# Residue replacements in a minibinder against 7,8-dihydroneopterin aldolase

The target is 7,8-dihydroneopterin aldolase from Imperialibacter, an enzyme of folate biosynthesis; the chain shown may be one domain of it. The binder is a minibinder of 93 residues.

Target sequence: MQGKIALKGLMFHSFHGVHSFERERGNDFRIDLVFQTDISKAALSDKLADTLDYEEVYQIVAEIMEVPVNLLEHLAYKISEKLFEEYTEVKILDITVAKILPPLEGRCEESSVSLVRHR

Starting binder sequence: DEEEQREELRRLAYKIEETLYLMPKEQGEDGFYEVLKKQLDEFLEVASKKYKSLGIDEKDVKLMMNQFRQQIERAIENGNYDKVLKLFQAFVN

Predicted starting complex, target first:
């Protein structure tokens, strides 16, 4: 039984960006994650050990968000790489990394990068 | 100079705090939102001068001011006036 496990709306204040003022003041970021994996064991057993531990997922993302990088693409890549390495049972990982209210001359709710990793 | 601009920003932040806590949240020419908008414009003008005097590139100053304006406006739209105050206070520091 294939299913989707999602952690959406993970919020961080972090210092990624190409502008020096971004590196000093930071921005708010949203991370959305969707894991496609076999959920049969957890669905039948009702045991935490048989599913993805989203507390662990959060900690992995949080550690990566602490180290400033320049581009959203690089950030999404680093997060996806680490998660794919840690959770070999995941077949497909969708990640979105969004910078909220990015520094532009015009009005913009967010700038984001989405990528899909396949095993 | 930089110290005078810092002091003016602190004074403006105090006036904004008074507006946030003392004025009824009503629309109109002399109402809360029009007063707050004028205070935001005044604050951003002084902040822009401060950062230009510190040698920050004019393009970056414009990006910073517009980003801050959007942060304030979104907080106002959400009715989150505690966040509005925190945003101004953080900017002054």
């Amino acid at each position: 039984m294939q299913g989707k496990i999602a952690l959406k709306g993970l919020m961080f204040h972090s210092f990624h960006g190409v502008h020096s003022f971004e590196r000093e003041r930071g921005n708010d970021f949203r991370i959305d994650l969707v894991f496609q994996t076999d959920i049969s064991k957890a669905a039948l057993s009702d045991k935490l050990a048989d599913t993805l531990d989203y507390e662990e997922v959060y900690q992995i993302v949080a550690e990566i968000m602490e180290v400033p990088v320049n581009l959203l693409e690089h950030l999404a890549y680093k997060i996806s790489e680490k998660l794919f390495e840690e959770y070999t049972e995941v077949k497909i990982l969708d990640i979105t990394v969004a910078k909220i209210l990015p520094p532009l001359e015009g009005r913009c709710e967010e700038s984001s990068v989405s990528l899909v990793r396949h095993r | 100079d930089e110290e005078e601009q810092r002091e003016e920003l602190r004074r403006l932040a105090y006036k904004i705090e008074e507006t946030l806590y003392l004025m009824p949240k009503e629309q109109g020419e002399d109402g809360f939102y029009e007063v707050l908008k004028k205070q935001l414009d005044e604050f951003l003008e002084v902040a822009s001068k401060k950062y230009k005097s510190l040698g920050i590139d004019e393009k970056d100053v414009k990006l910073m001011m517009n980003q801050f304006r959007q942060q304030i406006e979104r907080a106002i739209e959400n009715g989150n006036y505690d966040k509005v105050l925190k945003l101004f206070q953080a900017f002054v520091n």

The target site combines several kinds of surface. F21 and R25 lie in a helix, N27 and D28 in a strand, and H19 in a loop. A second loop, running from L101 to E109, supplies the nonpolar residues L101, P102, P103 and L104, exposed backbone around G106, and the charged residues E105, R107 and E109.

The starting binder meets this surface mainly with its helix 3. L63 sits among target residues H19, F21, P103 and L104, while D60 and M64 also touch F21. N66, Q67 and Q70 hydrogen-bond to the backbone of the target's loop, and Q67 also to N27. Q71 lies against L101, R74 and E77 form salt bridges with E109 and R107, and F91, in helix 4, rests on R25.

Structures and outcomes alike are computed here; no affinity has been measured. Each trial modifies the best design so far, called the reference, and its replacements are carried forward only if the prediction improves.

## 1. Trial 1: M64F, F68Y and F91Y

What M64F, F68Y and F91Y together produce, where the target is concerned, is weaker predicted binding, so the starting design remains the reference. In it, M64 lies against target residue F21 and F91 against R25, while F68 has no steady contact. The variant's modelled placement is too uncertain for its new contacts to be read. The contacts therefore do not explain the result, nor do they show which of the three replacements matters most.

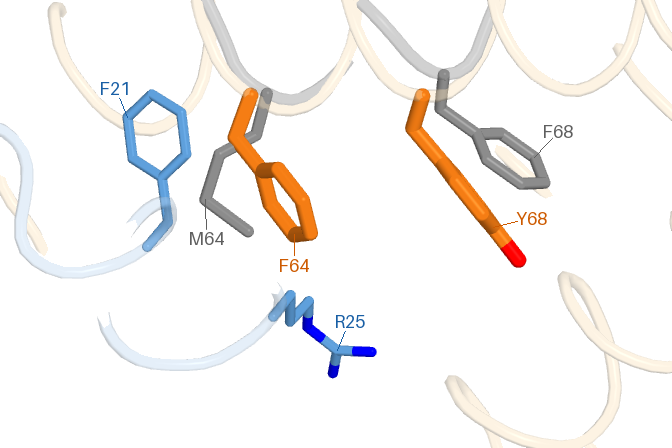
M64F and F68Y near target residues F21 and R25, with the old side chains in gray, the new ones in orange and the target's residues in blue. The close-ups each come from a single predicted structure, whose polar contacts are dashed; the description keeps to bonds found in a majority of the models.

## 2. Trial 2: Q70F and E77L

The modelled grip of the Q70F and E77L variant on the target is no tighter or looser than before, and the reference stands. Q70 gives up its hydrogen bonds to the backbone of G106 and C108; F70 instead lies against G106 and R107. L77 loses the salt bridge that E77 makes with R107. Nearby, N66 loses its hydrogen bond to the backbone of L104 and its contact with E105. Perhaps the larger nonpolar surface of phenylalanine offsets some of these polar losses, though the paired replacements cannot be separated.

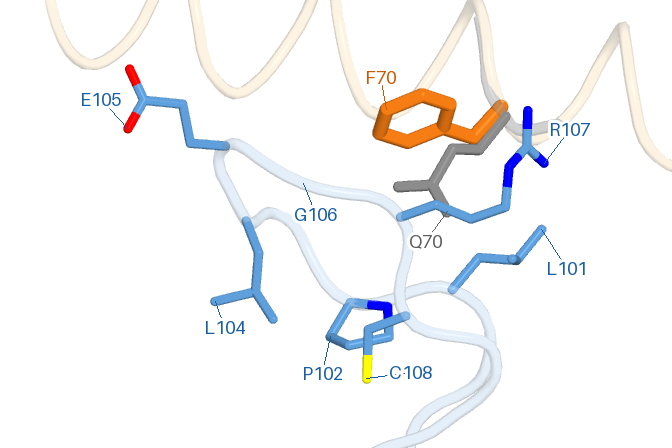
Q70F beside the target loop, including L104, G106, R107 and C108.

## 3. Trial 3: L63A, Q67H and Q71W

As a variant of the reference, the combination of L63A, Q67H and Q71W is predicted to be a far weaker binder of the target, and it is not carried forward. In the reference, L63 fills the space between H19, F21, P103 and L104, Q67 hydrogen-bonds to N27 and to the backbone of L101, and Q71 touches L101. None of these contacts can be traced reliably in the variant. One plausible contributor is the loss of nonpolar bulk at position 63, since alanine is much smaller than leucine, but the other two replacements may share the blame.

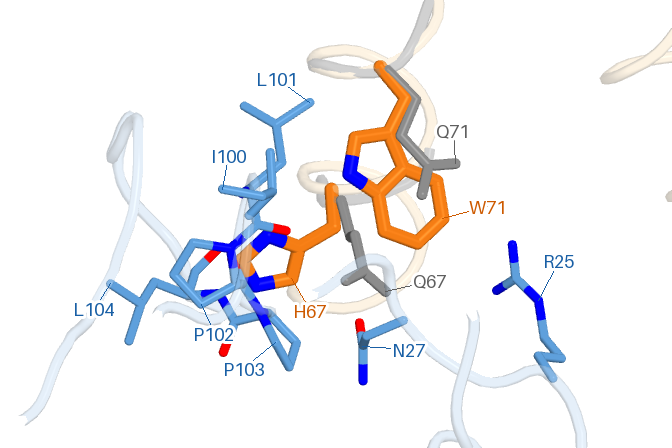
Q67H and Q71W, laid onto the earlier design's pose, near target residues N27, L101, P102 and P103.

## 4. Trial 4: D60L and L63N

The mutant carrying D60L and L63N should, by prediction, bind the target far less avidly than the reference, which again stays unchanged. D60 touches F21, and L63 makes the broad nonpolar contact with H19, F21, P103 and L104. The model offers no dependable placement for either new side chain. Asparagine is polar and probably suits the nonpolar surroundings of position 63 poorly; how much D60L adds is unresolved.

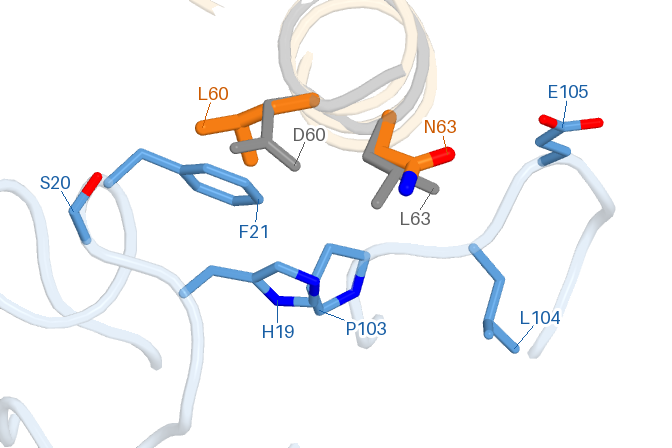
D60L and L63N, laid onto the earlier design's pose, near target residues H19, F21, P103 and L104.

## 5. Trial 5: R74Y

Relative to the reference, R74Y probably binds better, according to the prediction, and it becomes part of the new reference. R74 lies against L101 and forms a salt bridge with E109. Y74 keeps the contact with L101 but loses the salt bridge, while the unchanged Q67 gains a contact with P102. As this is a single replacement, the predicted gain belongs to it. The likely reason is that tyrosine's aromatic ring suits the nonpolar L101 better than arginine's charged side chain does, by enough to outweigh the lost charge pairing.

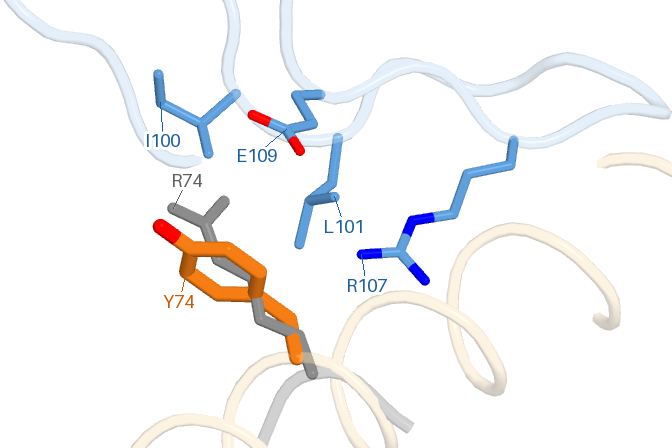
R74Y beside target residues L101, R107 and E109.

## 6. Trial 6: K38A

Predicted binding verdict, K38A in the binder: steady. The reference does not change. Position 38 lies in helix 2, and neither the lysine nor the alanine has a steady contact with the target. The model does show F91 resting on R25 again, but this brings no predicted benefit. Removing a charged side chain so far from the interface probably matters little to binding.

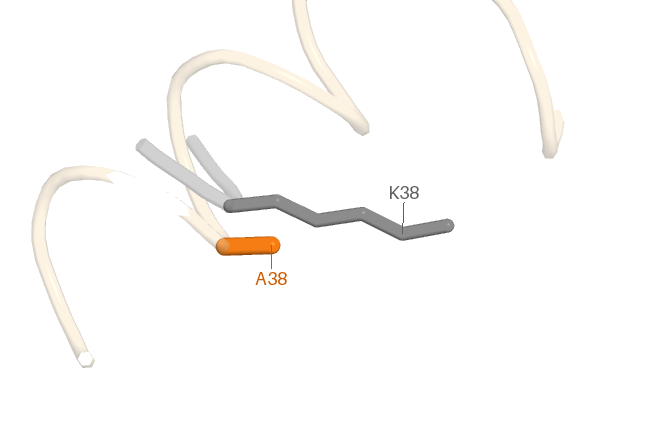
K38A in helix 2, with no target residue close enough to be drawn.

## 7. Trial 7: Q67N

What Q67N produces, where the target is concerned, is weaker predicted binding, and Q67 is retained. In the reference, Q67 hydrogen-bonds to N27 and to the backbone of L101 while touching P102 and P103. N67 keeps the bond to L101's backbone and the contact with P103, but loses N27 and P102. Asparagine is one methylene shorter, which probably limits its reach. D60 also loses F21, and N66 loses both its contact with E105 and its bond to the backbone of G106; F91 gains R25. With only one replacement made, the predicted loss can be assigned to it.

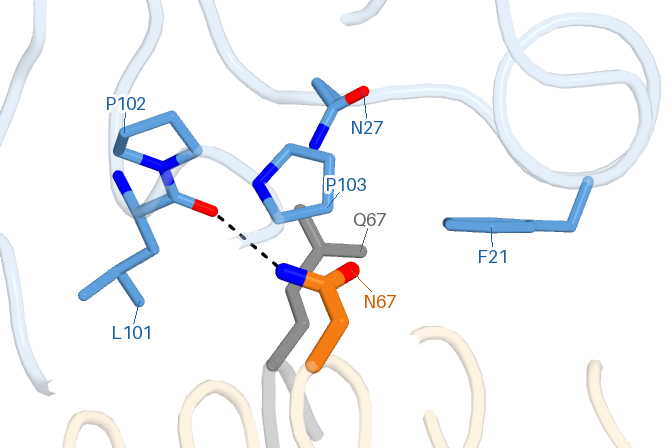
Q67N near target residues N27, L101, P102 and P103.

## 8. Trial 8: Q67N and A90V

With Q67N and A90V together, the variant's modelled grip on the target is looser than before, so neither is carried forward. Position 67 repeats the pattern of the previous trial: the contacts with N27 and P102 disappear, while those with P103 and the backbone of L101 remain. In helix 4, A90 and V90 alike graze R25. The losses at D60 and N66 and the gain at F91 recur as well. Valine's modest extra bulk evidently does not rescue Q67N, though its effect on its own remains untested here.

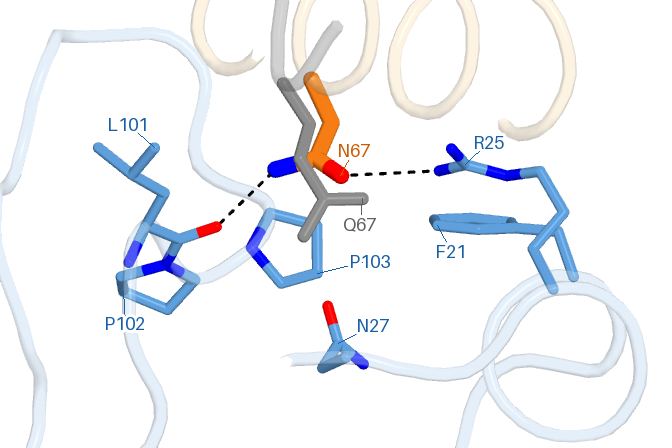
Q67N near target residues N27, L101, P102 and P103.

## 9. Trial 9: M64R, N66L and Q71F

As a variant of the reference, the combination of M64R, N66L and Q71F is predicted to be a far weaker binder of the target, and it is set aside. M64 lies against F21, N66 hydrogen-bonds to the backbone of L104, E105 and G106, and Q71 touches L101. The new side chains cannot be placed with any assurance. M64R puts a positive charge where an uncharged side chain meets the aromatic F21, a probable handicap, but the three replacements cannot be disentangled.

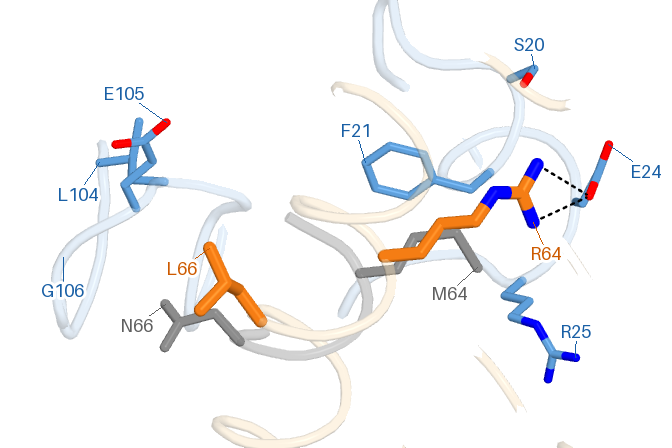
M64R and N66L near target residues F21, R25, L104, E105 and G106.

## 10. Trial 10: D60Y and Q67V

The mutant with D60Y and Q67V should, by prediction, bind the target far less avidly than the reference, which is kept. D60 touches F21; Q67 hydrogen-bonds to N27 and to the backbone of L101 and lies against P102 and P103. No reliable set of contacts replaces these in the variant. Valine's side chain cannot hydrogen-bond, so Q67V probably forfeits both polar links, while the contribution of D60Y is unknown.

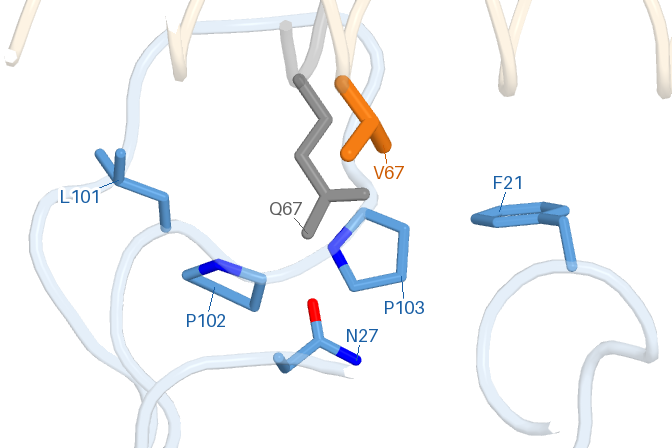
Q67V near target residues N27, L101, P102 and P103.

## 11. Trial 11: D60E, N66A and L85F

Relative to the reference, the combination of D60E, N66A and L85F probably binds better, according to the prediction, and all three replacements enter the new reference. E60 keeps D60's contact with F21 and adds both a contact and a hydrogen bond with H19. Glutamate is longer than aspartate, which may be what lets it reach H19. A66, by contrast, loses all of N66's hydrogen bonds to the target's backbone and only grazes L104 and E105, although Q70 gains a bond to the backbone of L104. Position 85 has no steady contact before or after. The gain belongs to the set, not demonstrably to any one member.

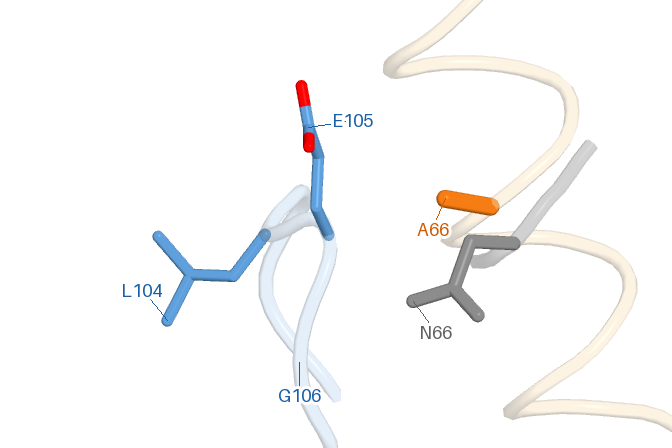
N66A near target residues L104, E105 and G106.

## 12. Trial 12: E60Q and F91L

Predicted binding verdict, E60Q and F91L in the binder: worsened. Both are dropped. Q60 retains the hydrogen bond to H19 and the contact with F21, but no longer lies against H19. At position 91, the phenylalanine's backbone hydrogen bond to R25 disappears, and L91 merely grazes that residue, while M64 gains a contact with it. The loss of the bond at position 91 is one possible cause; the neutral side chain at position 60 may be another.

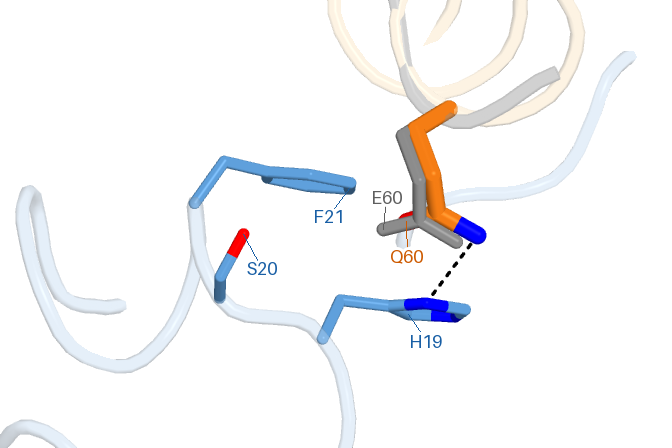
E60Q near target residues H19 and F21.

## 13. Trial 13: E60L, L63I and A90G

What E60L, L63I and A90G together produce, where the target is concerned, is weaker predicted binding, and the reference is unchanged. L60 still touches H19 and F21 but, having no polar group in its side chain, cannot keep E60's hydrogen bond to H19. I63 touches P103 in place of L63's contacts with F21 and L104. G90 loses the backbone hydrogen bond that A90 makes to R25. The missing bond to H19 probably contributes, yet all three positions change at once.

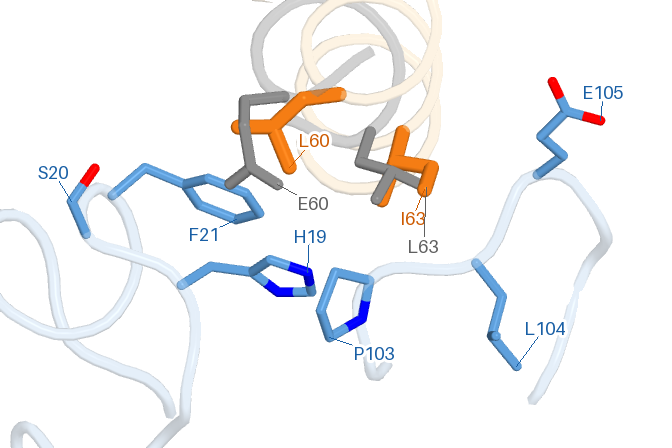
E60L and L63I near target residues H19, F21, P103 and L104.

## 14. Trial 14: Q67Y and Y74H

With Q67Y and Y74H, the variant's modelled grip on the target is far looser than before, and neither replacement is kept. Y67 abandons N27, L101, P102 and P103; it turns to F21 and R25 and hydrogen-bonds to the backbone of G26. H74 keeps L101 but loses E109. Q70 also loses its bonds to the backbone of G106 and C108, and Q71 its contact with L101. Tyrosine's bulk at position 67 probably disturbs the neighbouring contacts, though Y74H may add to the damage.

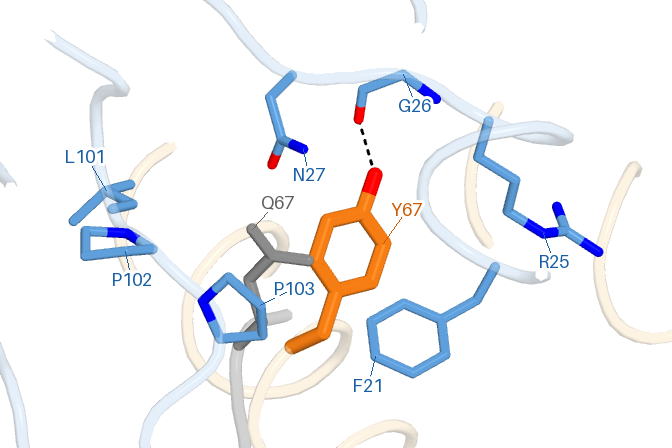
Q67Y near target residues F21, R25, G26, N27 and L101.

## 15. Trial 15: Y51E and A90I

As a variant of the reference, the combination of Y51E and A90I is predicted to be a stronger binder of the target, and both replacements join the new reference. They converge on R25. In helix 2, Y51's hydrogen bond to R25 becomes a salt bridge from E51. In helix 4, A90's backbone hydrogen bond gives way to side-chain contact from I90. Pairing a negative charge with R25's positive one is a likely advantage, but the share owed to each replacement is not isolated.

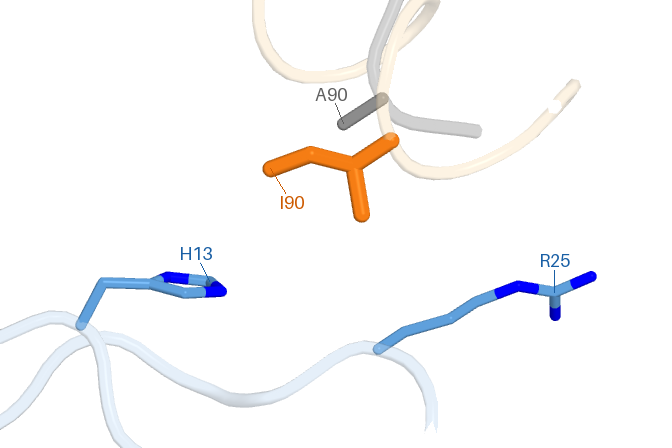
A90I near target residues H13 and R25.

## 16. Trial 16: E77F and I90E

The mutant with E77F and I90E should, by prediction, bind the target less avidly than the reference, so E77 and I90 stay. F77 loses the salt bridge with R107, and E90 loses the contact with R25. Q70 also lets go of R107, and F91 loses its backbone hydrogen bond to R25. Although E90 carries a charge opposite to R25's, the model shows no steady contact between them. The loosened hold on both arginines probably accounts for the decline, without singling out either replacement.

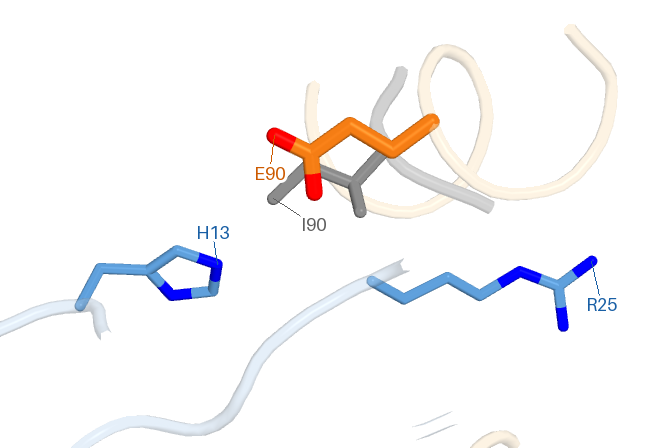
I90E near target residues H13 and R25.

## 17. Trial 17: V61L and N80D

Relative to the reference, the combination of V61L and N80D probably binds the same, according to the prediction, and is not carried forward. Position 61 is in helix 3 and position 80 in a loop, and neither has a steady contact with the target before or after. E60 gains a contact with F21 and L63 one with P103, but these small shifts bring no predicted advantage. Replacements away from the interface probably have little direct influence on it.

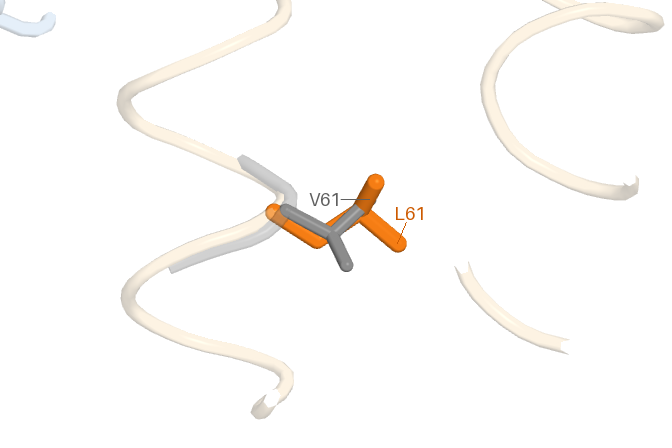
V61L in helix 3, with no target residue close enough to be drawn.

## 18. Trial 18: Q70N and Q71K

Predicted binding verdict, Q70N and Q71K in the binder: improved. Both replacements enter the new reference. N70 keeps the hydrogen bond to the backbone of G106 and the contact with R107, but loses Q70's bonds to the backbone of L104 and C108. K71 keeps L101 and adds a hydrogen bond to N27, while the unchanged E73 gains a salt bridge with R107. The new polar links plausibly outweigh those lost, though the two replacements are not tested apart.

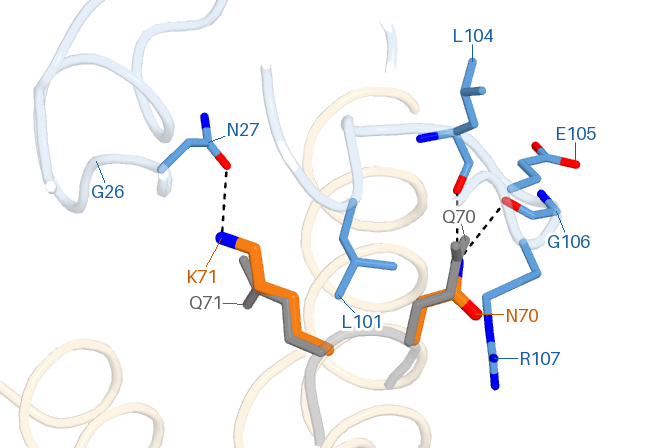
Q70N and Q71K near target residues N27, L101, L104, G106 and R107.

## 19. Trial 19: L63A, A66G and K71D

What L63A, A66G and K71D together produce, where the target is concerned, is far weaker predicted binding, and the reference is retained. L63 lies against H19, F21, P103 and L104, A66 against E105, and K71 against L101 while hydrogen-bonding to N27. The variant's placement is too uncertain to say what survives. As in the earlier combination containing L63A, the loss of nonpolar bulk at position 63 is a plausible cause, but not an isolated one.

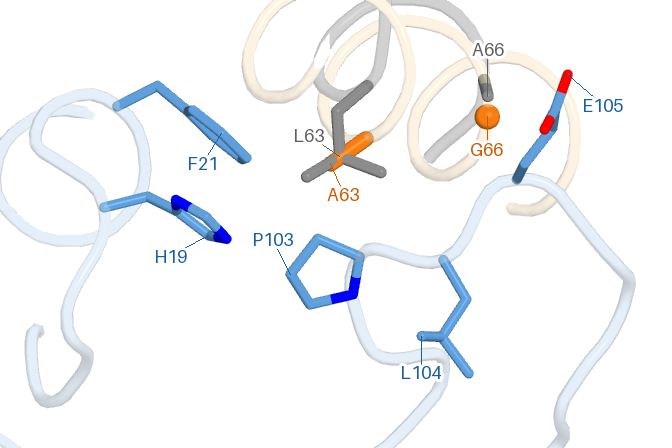
L63A and A66G near target residues H19, F21, P103, L104 and E105.

## The best design and what the target wants

The overall best is the design set by Q70N and Q71K. It also carries R74Y, D60E, N66A, L85F, Y51E and A90I, and is predicted to bind far better than the starting design.

Final binder sequence: DEEEQREELRRLAYKIEETLYLMPKEQGEDGFYEVLKKQLDEFLEVASKKEKSLGIDEKEVKLMMAQFRNKIEYAIENGNYDKVFKLFQIFVN

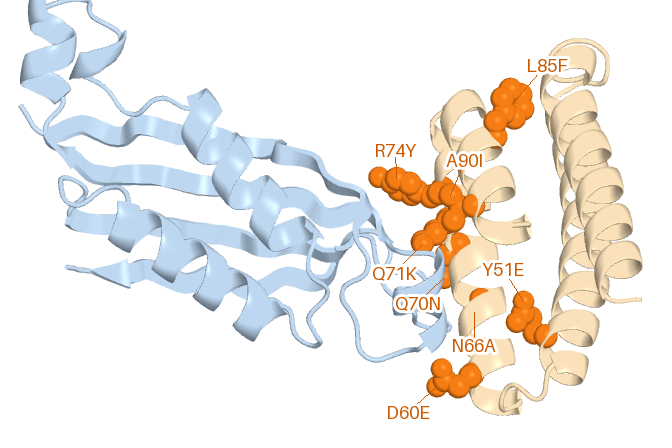
The whole final complex, with the target in pale blue, the binder in pale orange and the side chains that differ from the start as orange spheres.

The predictions favor a binder whose helix 3 carries most of the interface. Position 63 wants leucine against H19, F21, P103 and L104: every combination containing alanine, asparagine or isoleucine there fares worse, though none isolates the position. Position 67 has the clearest case, for glutamine. Asparagine alone weakens the prediction, and histidine, valine and tyrosine all occur in much weaker combinations. Position 64 is best left as methionine, since phenylalanine and arginine appear only in weaker sets.

Position 74 favors tyrosine over arginine, as a single replacement shows. Position 60 appears to suit glutamate, which hydrogen-bonds to H19, and position 71 lysine, which reaches N27 while keeping L101. Both rest on combined trials. Small side chains seem acceptable at 66 and 70, provided the neighbouring contacts hold.

Around R25, the predictions favor an acid at position 51, a nonpolar isoleucine at 90 and phenylalanine at 91. R107 is met by acids at 73 and 77, but the loss of E77's salt bridge is tolerated in one combination and accompanies a decline in another, so its importance is uncertain.

What to avoid, then, is shrinking or polarizing position 63, shortening or replacing the glutamine at 67, and placing a positive charge at 64. Changes at positions without target contact, such as 38, 61 and 80, offer little by these predictions.